The site on this DUF427 domain-containing protein poses a mixed chemical problem. Aromatic rings and a proline lie among charged and polar groups, mostly on loops, so a binder must cover nonpolar surface without stranding polar atoms away from water. Nothing here rests on a binding measurement: structures and outcomes alike are computed.

Target sequence: MVKVYLNDVLVAEGENPPVVEGNYYFPPSAIKKEYFTDSQTHTTCPWKGKASYYNLNVGETNVNDAAWYYPAPKDAAKNIEGHVAFYKNKVVIKE

Starting nanobody (VHH): QWQLVESGGGLVQAGGSLRLSCTASGFLSRFSVVGWYRQTAGNEREWVALIIDGSIIIYADSVKGRFTISRDNAKNTVYLQMNSLKPEDTAVYYCTAIKGLRGPLYEVYWGQGTPVTVSS

Structure prediction before any mutation:
Amino acid sequence: MVKVYLNDVLVAEGENPPVVEGNYYFPPSAIKKEYFTDSQTHTTCPWKGKASYYNLNVGETNVNDAAWYYPAPKDAAKNIEGHVAFYKNKVVIKE
Amino acid sequence: QWQLVESGGGLVQAGGSLRLSCTASGFLSRFSVVGWYRQTAGNEREWVALIIDGSIIIYADSVKGRFTISRDNAKNTVYLQMNSLKPEDTAVYYCTAIKGLRGPLYEVYWGQGTPVTVSS
Repeated sequence: MVKVYLNDVLVAEGENPPVVEGNYYFPPSAIKKEYFTDSQTHTTCPWKGKASYYNLNVGETNVNDAAWYYPAPKDAAKNIEGHVAFYKNKVVIKE
Repeated sequence: QWQLVESGGGLVQAGGSLRLSCTASGFLSRFSVVGWYRQTAGNEREWVALIIDGSIIIYADSVKGRFTISRDNAKNTVYLQMNSLKPEDTAVYYCTAIKGLRGPLYEVYWGQGTPVTVSS
């Protein structure tokens, strides 16, 4: 069970989430959506495709671009479509 | 300081074979993705065959069953065996290495490219 916290509040947890390039990718069902808001930030990976970002909002704490996901990944990354990964320096990830 | 050097491209008739090689100036194990992209005129570079996280191998649908990627870590070399070549395989083939950075960010290292022409 891998758990993700912001300010000691659980924002995601999943049993054996896929690991790609050293990042846990949580399925959409594993995140607590009430803490997530859409970001305008996008980046493009040459083999995964275009990443969209979420901000995290927990109480009065707001962390911009704390997480990313691939809503329409390239073929090579279809196994993580819609899965959410987190910046390790912006959240606490416990294994 | 990273360099990738490709070899093995050329002119070949349809149905023929070529073997591409790419030698890195450092350890390939430091990259999360190594493999091959190709580019036709007027189009973006697209992946052909990749080794992900050192062990997961994927192929573009258009080359499955015909192309085989492999690596020799002792020689810091990645290979692409291309069999049953078709005219649509004509492209410049690039050796590619991708190093993951913070988050979804990355550094991409490209070779110079080796042209492959498949005549009908």

Numbering is sequential along each chain. Each mutant is made from the best design so far, called the reference, and compared with it.

If the binder undergoes Ile52Leu in CDR2 and Ile98Val in CDR3, its complex is predicted to form less readily. In the reference, Ile52 rests against target Trp47, while Ile98 grazes target Pro46 and Trp47. Both substitutions stay hydrophobic, which suggests that shape matters near this ring, but the mutant has no reliable pose and their effects cannot be separated.

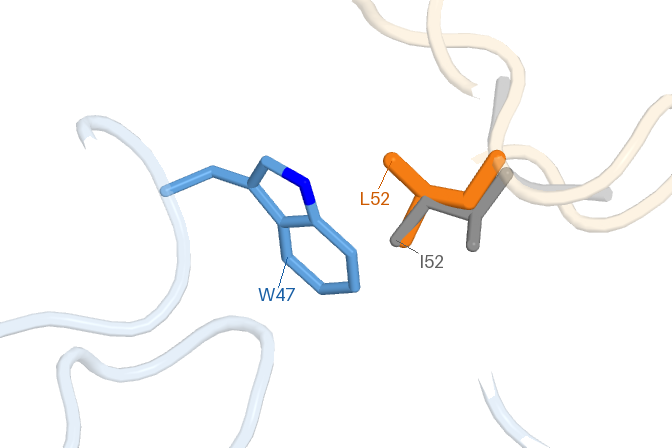
Ile52Leu beside target Trp47, with the old side chain gray, the new one orange and the target blue. Dashes in these pictures mark polar contacts in a single prediction; the description keeps to bonds found in a majority of the models.

The Tyr106Gly mutant is expected to be less able to bind. In CDR3, Tyr106 hydrogen-bonds to the backbone of target Thr44 and lies along Thr44, Cys45 and Pro46. Glycine has no side chain to cover that stretch, which may be why no dependable complex emerges.

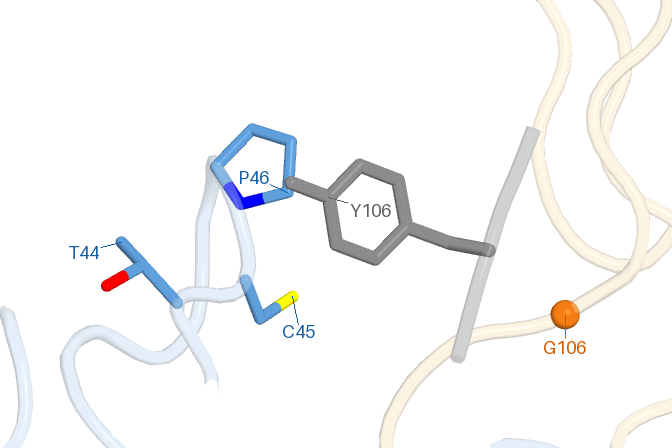
Tyr106Gly with target Thr44, Cys45 and Pro46.

For Tyr106Gly together with Val108Asp, the predicted verdict is strongly favorable, and this mutant becomes the reference. Gly106 only skims target Pro46, but Asp108 packs against it where valine hardly reached. Binder Pro104 gains contact with target Ala51 and a backbone hydrogen bond to Tyr70, while binder Leu50 and Arg102 lose their packing against target Trp47 and Tyr87, respectively. Since Tyr106Gly alone does harm, Val108Asp makes the difference in this background, perhaps by letting CDR3 settle differently.

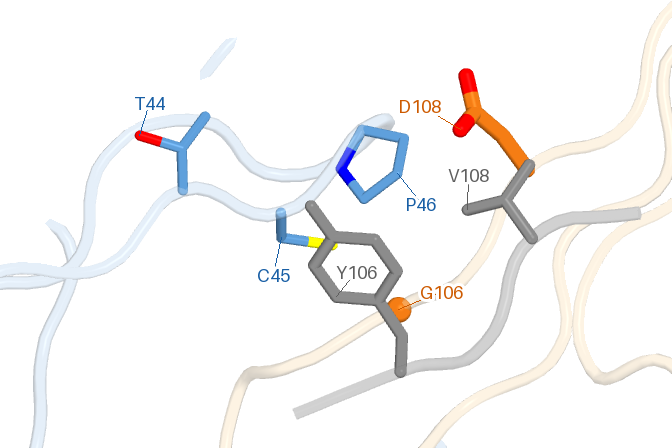
Tyr106Gly and Val108Asp with target Thr44, Cys45 and Pro46.

Once Arg102Tyr and Leu105Lys are in CDR3, computed affinity is far lower. Arg102 only brushes target Tyr87 in the reference, whereas Leu105 sits against target Thr43. The mutant cannot be placed with confidence. A charge replacing the leucine could be costly, although the tyrosine may share the blame.

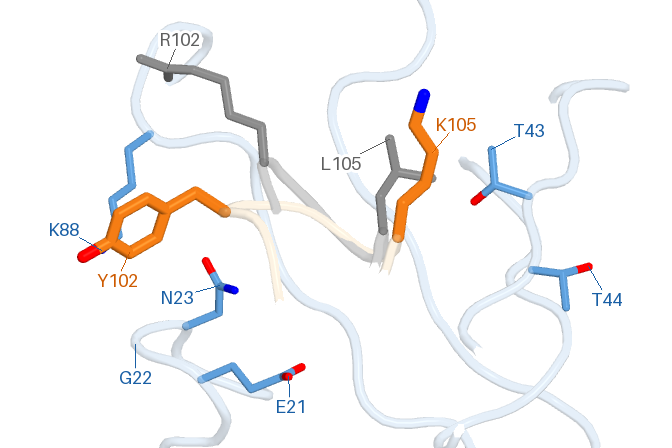
Arg102Tyr and Leu105Lys with target Glu21, Asn23, Thr43 and Lys88.

Ile98His with Gly100Ile weakens modelled binding. Ile98 packs against target Pro46 and Trp47 in the reference, and histidine keeps only Trp47. Ile100 makes fuller contact with target Glu21 than glycine does, but binder Pro104 loses target Ala51, Tyr53 and Tyr70. The pair seems to buy one local contact by displacing another part of CDR3.

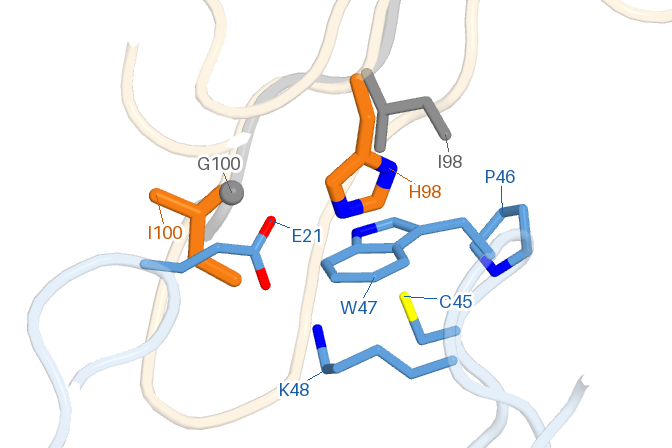
Ile98His and Gly100Ile with target Glu21, Pro46 and Trp47.

The predicted effect of Gly103Phe and Asp108Tyr, judged against the reference, is a large reduction in binding. Gly103 lies just within reach of target Asn23, Trp68 and Tyr87, and Asp108 meets target Pro46. No convincing pose results, possibly because one or both new rings lack room.

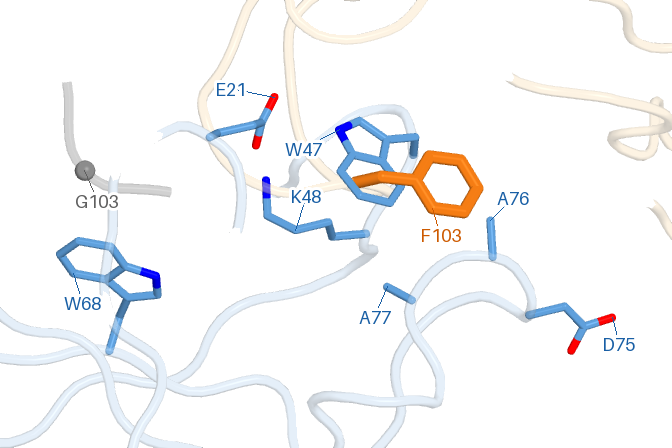
Gly103Phe, laid onto the earlier design's pose, with target Glu21, Trp47, Lys48 and Trp68.

If the binder takes on Ser32Met in CDR1 and Asp53Ser in CDR2, the complex is expected to form far less readily. Both original residues hydrogen-bond to target Glu21, with Asp53 engaging the glutamate's backbone. Methionine lacks serine's hydroxyl, and serine is shorter than aspartate. Either could undo this polar anchor, though the mutant's placement is too uncertain to tell.

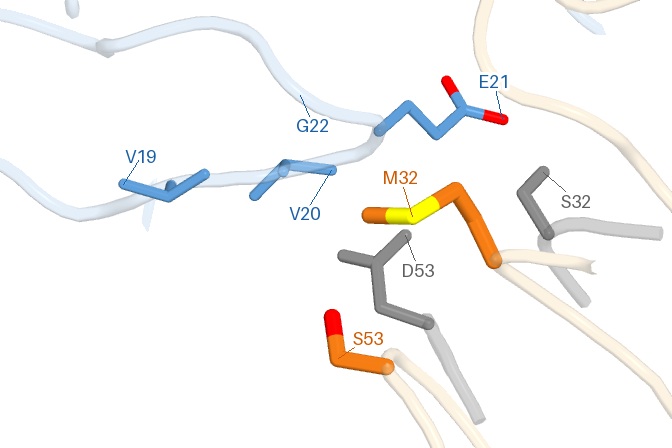
Ser32Met and Asp53Ser with target Val19, Val20, Glu21 and Gly22.

Ile52Met is predicted to leave the nanobody much less able to bind. Isoleucine's contact with target Trp47 gives way to an unsettled pose. Methionine is also nonpolar but longer and more flexible, so the ring appears to prefer a compact, beta-branched partner here.

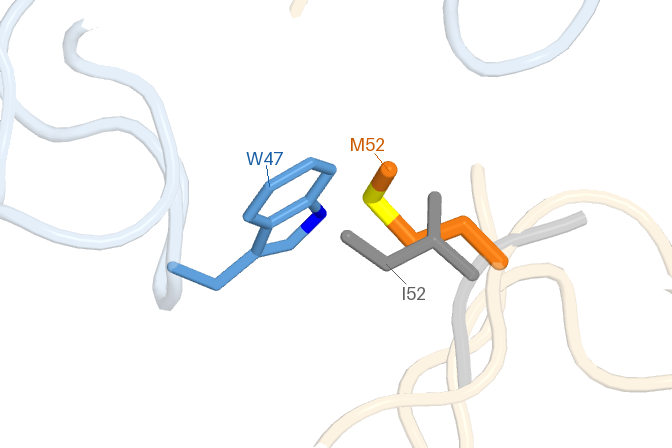
Ile52Met with target Trp47.

For Gly100Pro and Gly106Ile, the computed verdict is about neutral, and the reference stays. Proline, like glycine, scarcely meets target Glu21, while Ile106 restores packing against target Cys45 and Pro46. In exchange, binder Ile98 loses target Pro46, and binder Pro104 loses target Ala51 and Tyr70. Gains and losses plausibly cancel.

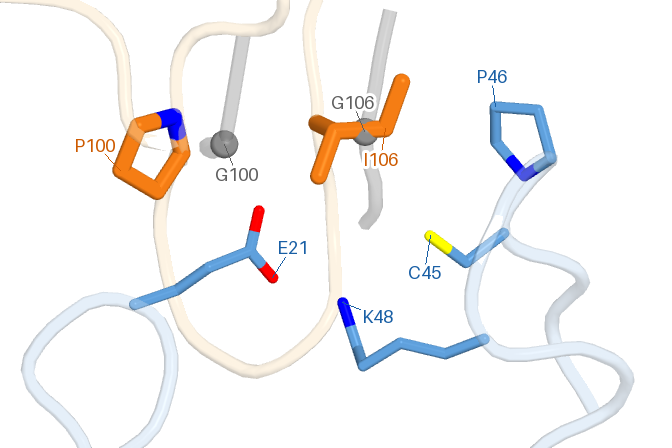
Gly100Pro and Gly106Ile with target Glu21, Cys45, Pro46 and Lys48.

Once Ile58Lys is in CDR2, predicted affinity is higher, and the substitution is carried forward. Lysine keeps isoleucine's packing against target Ala76 and adds hydrogen bonds to that residue's backbone and to Asn79. A hydrocarbon stem tipped with an amine seems well matched to this partly polar loop. Binder Arg102 also regains target Tyr87 and hydrogen-bonds to Asn89.

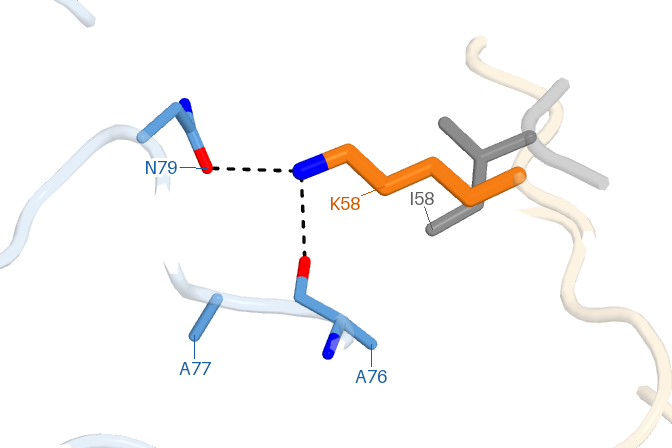
Ile58Lys with target Ala76, Ala77 and Asn79.

Gly100Ala strengthens modelled binding and joins the reference. A glancing contact with target Glu21 becomes proper packing, with no other contact lost. A methyl group is apparently enough to reach the glutamate without disturbing the rest of CDR3.

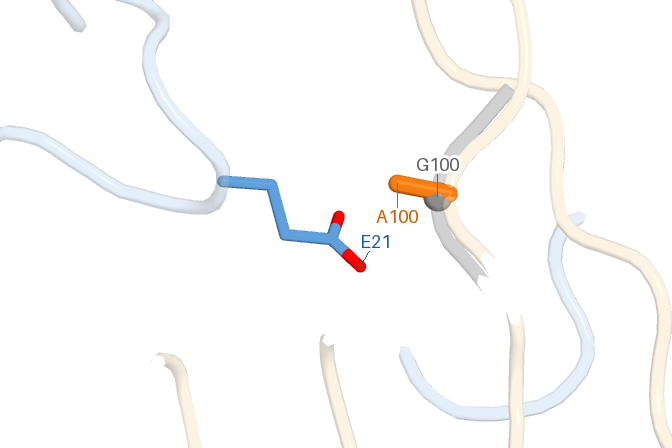
Gly100Ala with target Glu21.

The effect of Lys58Thr and Pro104Ile is a large drop in predicted binding. Threonine is probably too short for lysine's hydrogen bonds to target Ala76 and Asn79. Pro104 nestles against target Ala51, Tyr53 and Trp68, and isoleucine lacks the ring that restrains its backbone. With no trustworthy pose, either loss could be responsible.

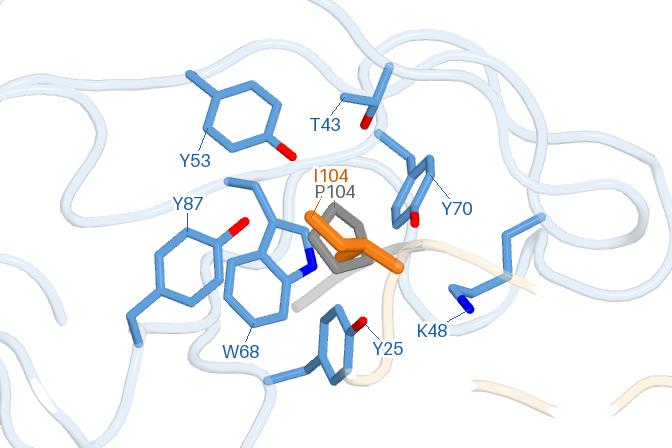
Pro104Ile with target Tyr53, Trp68, Tyr70 and Tyr87.

If the binder undergoes Ile52Val, the complex is expected to form about as readily, and Ile52 is retained. Valine packs against target Trp47 as isoleucine does. Both branch at the beta carbon, unlike leucine and methionine, which supports a preference for that shape.

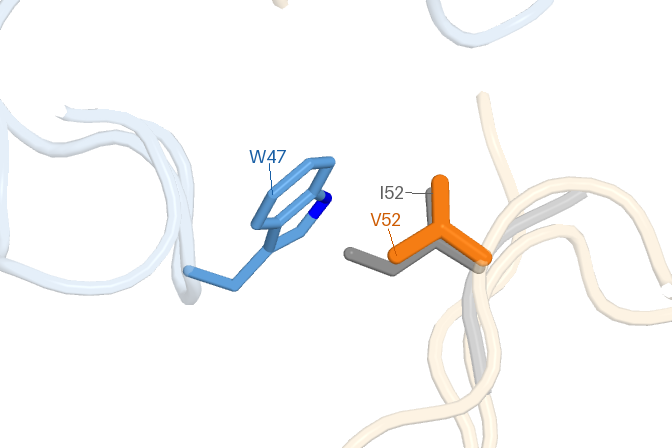
Ile52Val with target Trp47.

The mutant carrying Arg30Asp and Ile98Leu is predicted to be far less able to bind. Position 30 in CDR1 makes no lasting target contact in either form, and Leu98 keeps target Pro46 and Trp47, so local contacts do not explain the drop. The cause may be indirect, since binder Ala100 loses target Glu21 and binder Pro104 loses its bond to target Tyr70.

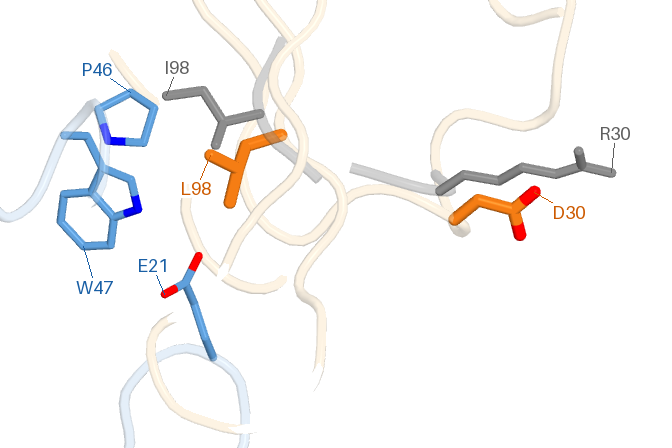
Arg30Asp and Ile98Leu with target Glu21, Pro46 and Trp47.

For Val33Asp in CDR1, the computed verdict is strongly unfavorable. Valine lies against target Trp47, while the mutant finds no well-defined pose. A carboxylate pressed against that ring would probably give up water with little in return.

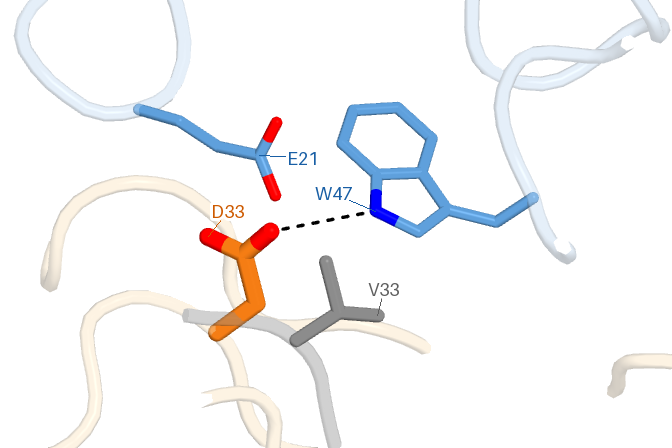
Val33Asp with target Glu21 and Trp47.

Once Gly103Leu is in the sequence, expected affinity is far lower. Glycine's light contacts with target Asn23, Trp68 and Tyr87 give way to an uncertain pose. As with the mutant containing Phe103, the likely problem is too little space, or a turn that needs glycine's backbone freedom.

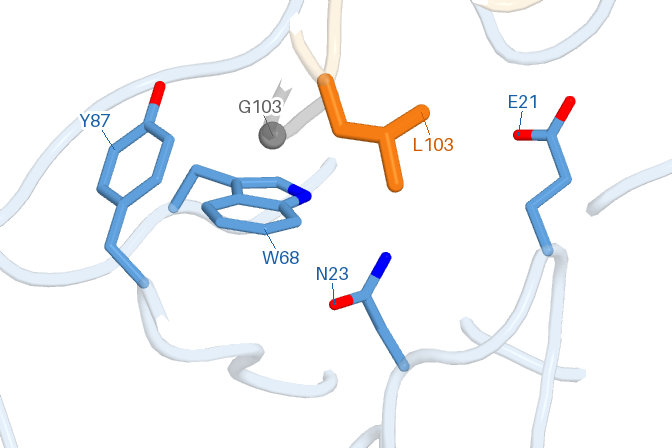
Gly103Leu with target Glu21, Asn23, Trp68 and Tyr87.

Ala100Ile with Leu101Ile greatly weakens predicted binding. Ile100 still meets target Glu21, and neither residue at 101 holds a steady contact, but binder Pro104 loses target Ala51 and Tyr70. Those losses also accompany the earlier isoleucine and proline at 100, hinting that bulk there shifts the loop, although none of these mutants isolates it.

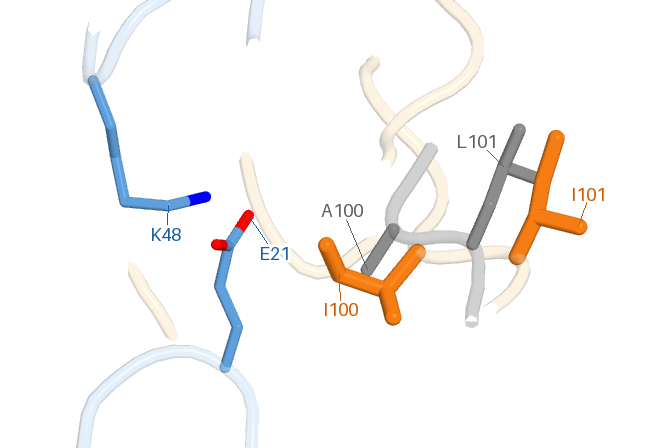
Ala100Ile and Leu101Ile with target Glu21 and Lys48.

The best design of the series carries Ile58Lys, Gly100Ala, Tyr106Gly and Val108Asp. It ranks far above the start, and its interface is predicted with confidence.

Final sequence: QWQLVESGGGLVQAGGSLRLSCTASGFLSRFSVVGWYRQTAGNEREWVALIIDGSIIKYADSVKGRFTISRDNAKNTVYLQMNSLKPEDTAVYYCTAIKALRGPLGEDYWGQGTPVTVSS

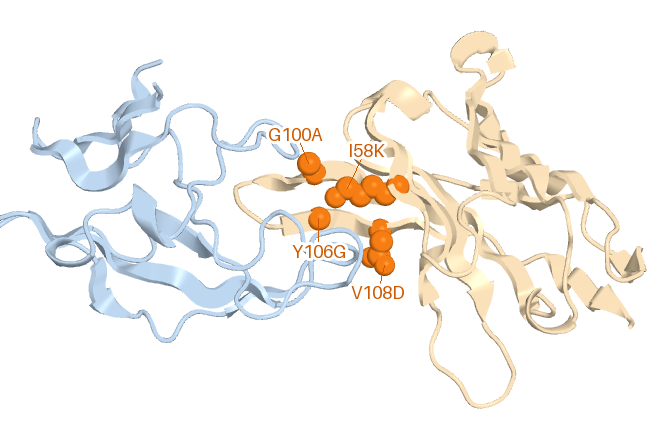
The whole final complex, with the target pale blue, the binder pale orange and side chains that differ from the start as orange spheres.

The predictions favor a binder that surrounds target Trp47 with beta-branched hydrophobic side chains: valine at 33, isoleucine or valine at 52, and isoleucine at 98. Target Glu21 is best served by hydrogen bonds from Ser32 and Asp53 and by a small alanine at 100, while lysine at 58 suits target Ala76 and Asn79. In CDR3 they favor glycine at 103, proline at 104 against target Tyr53 and Trp68, leucine at 105 against target Thr43, and aspartate at 108 against target Pro46, paired with glycine at 106. They disfavor a negative charge at 33, methionine at 52, bulk at 103 and probably at 100, and trimming Tyr106 to glycine without the accompanying Asp108.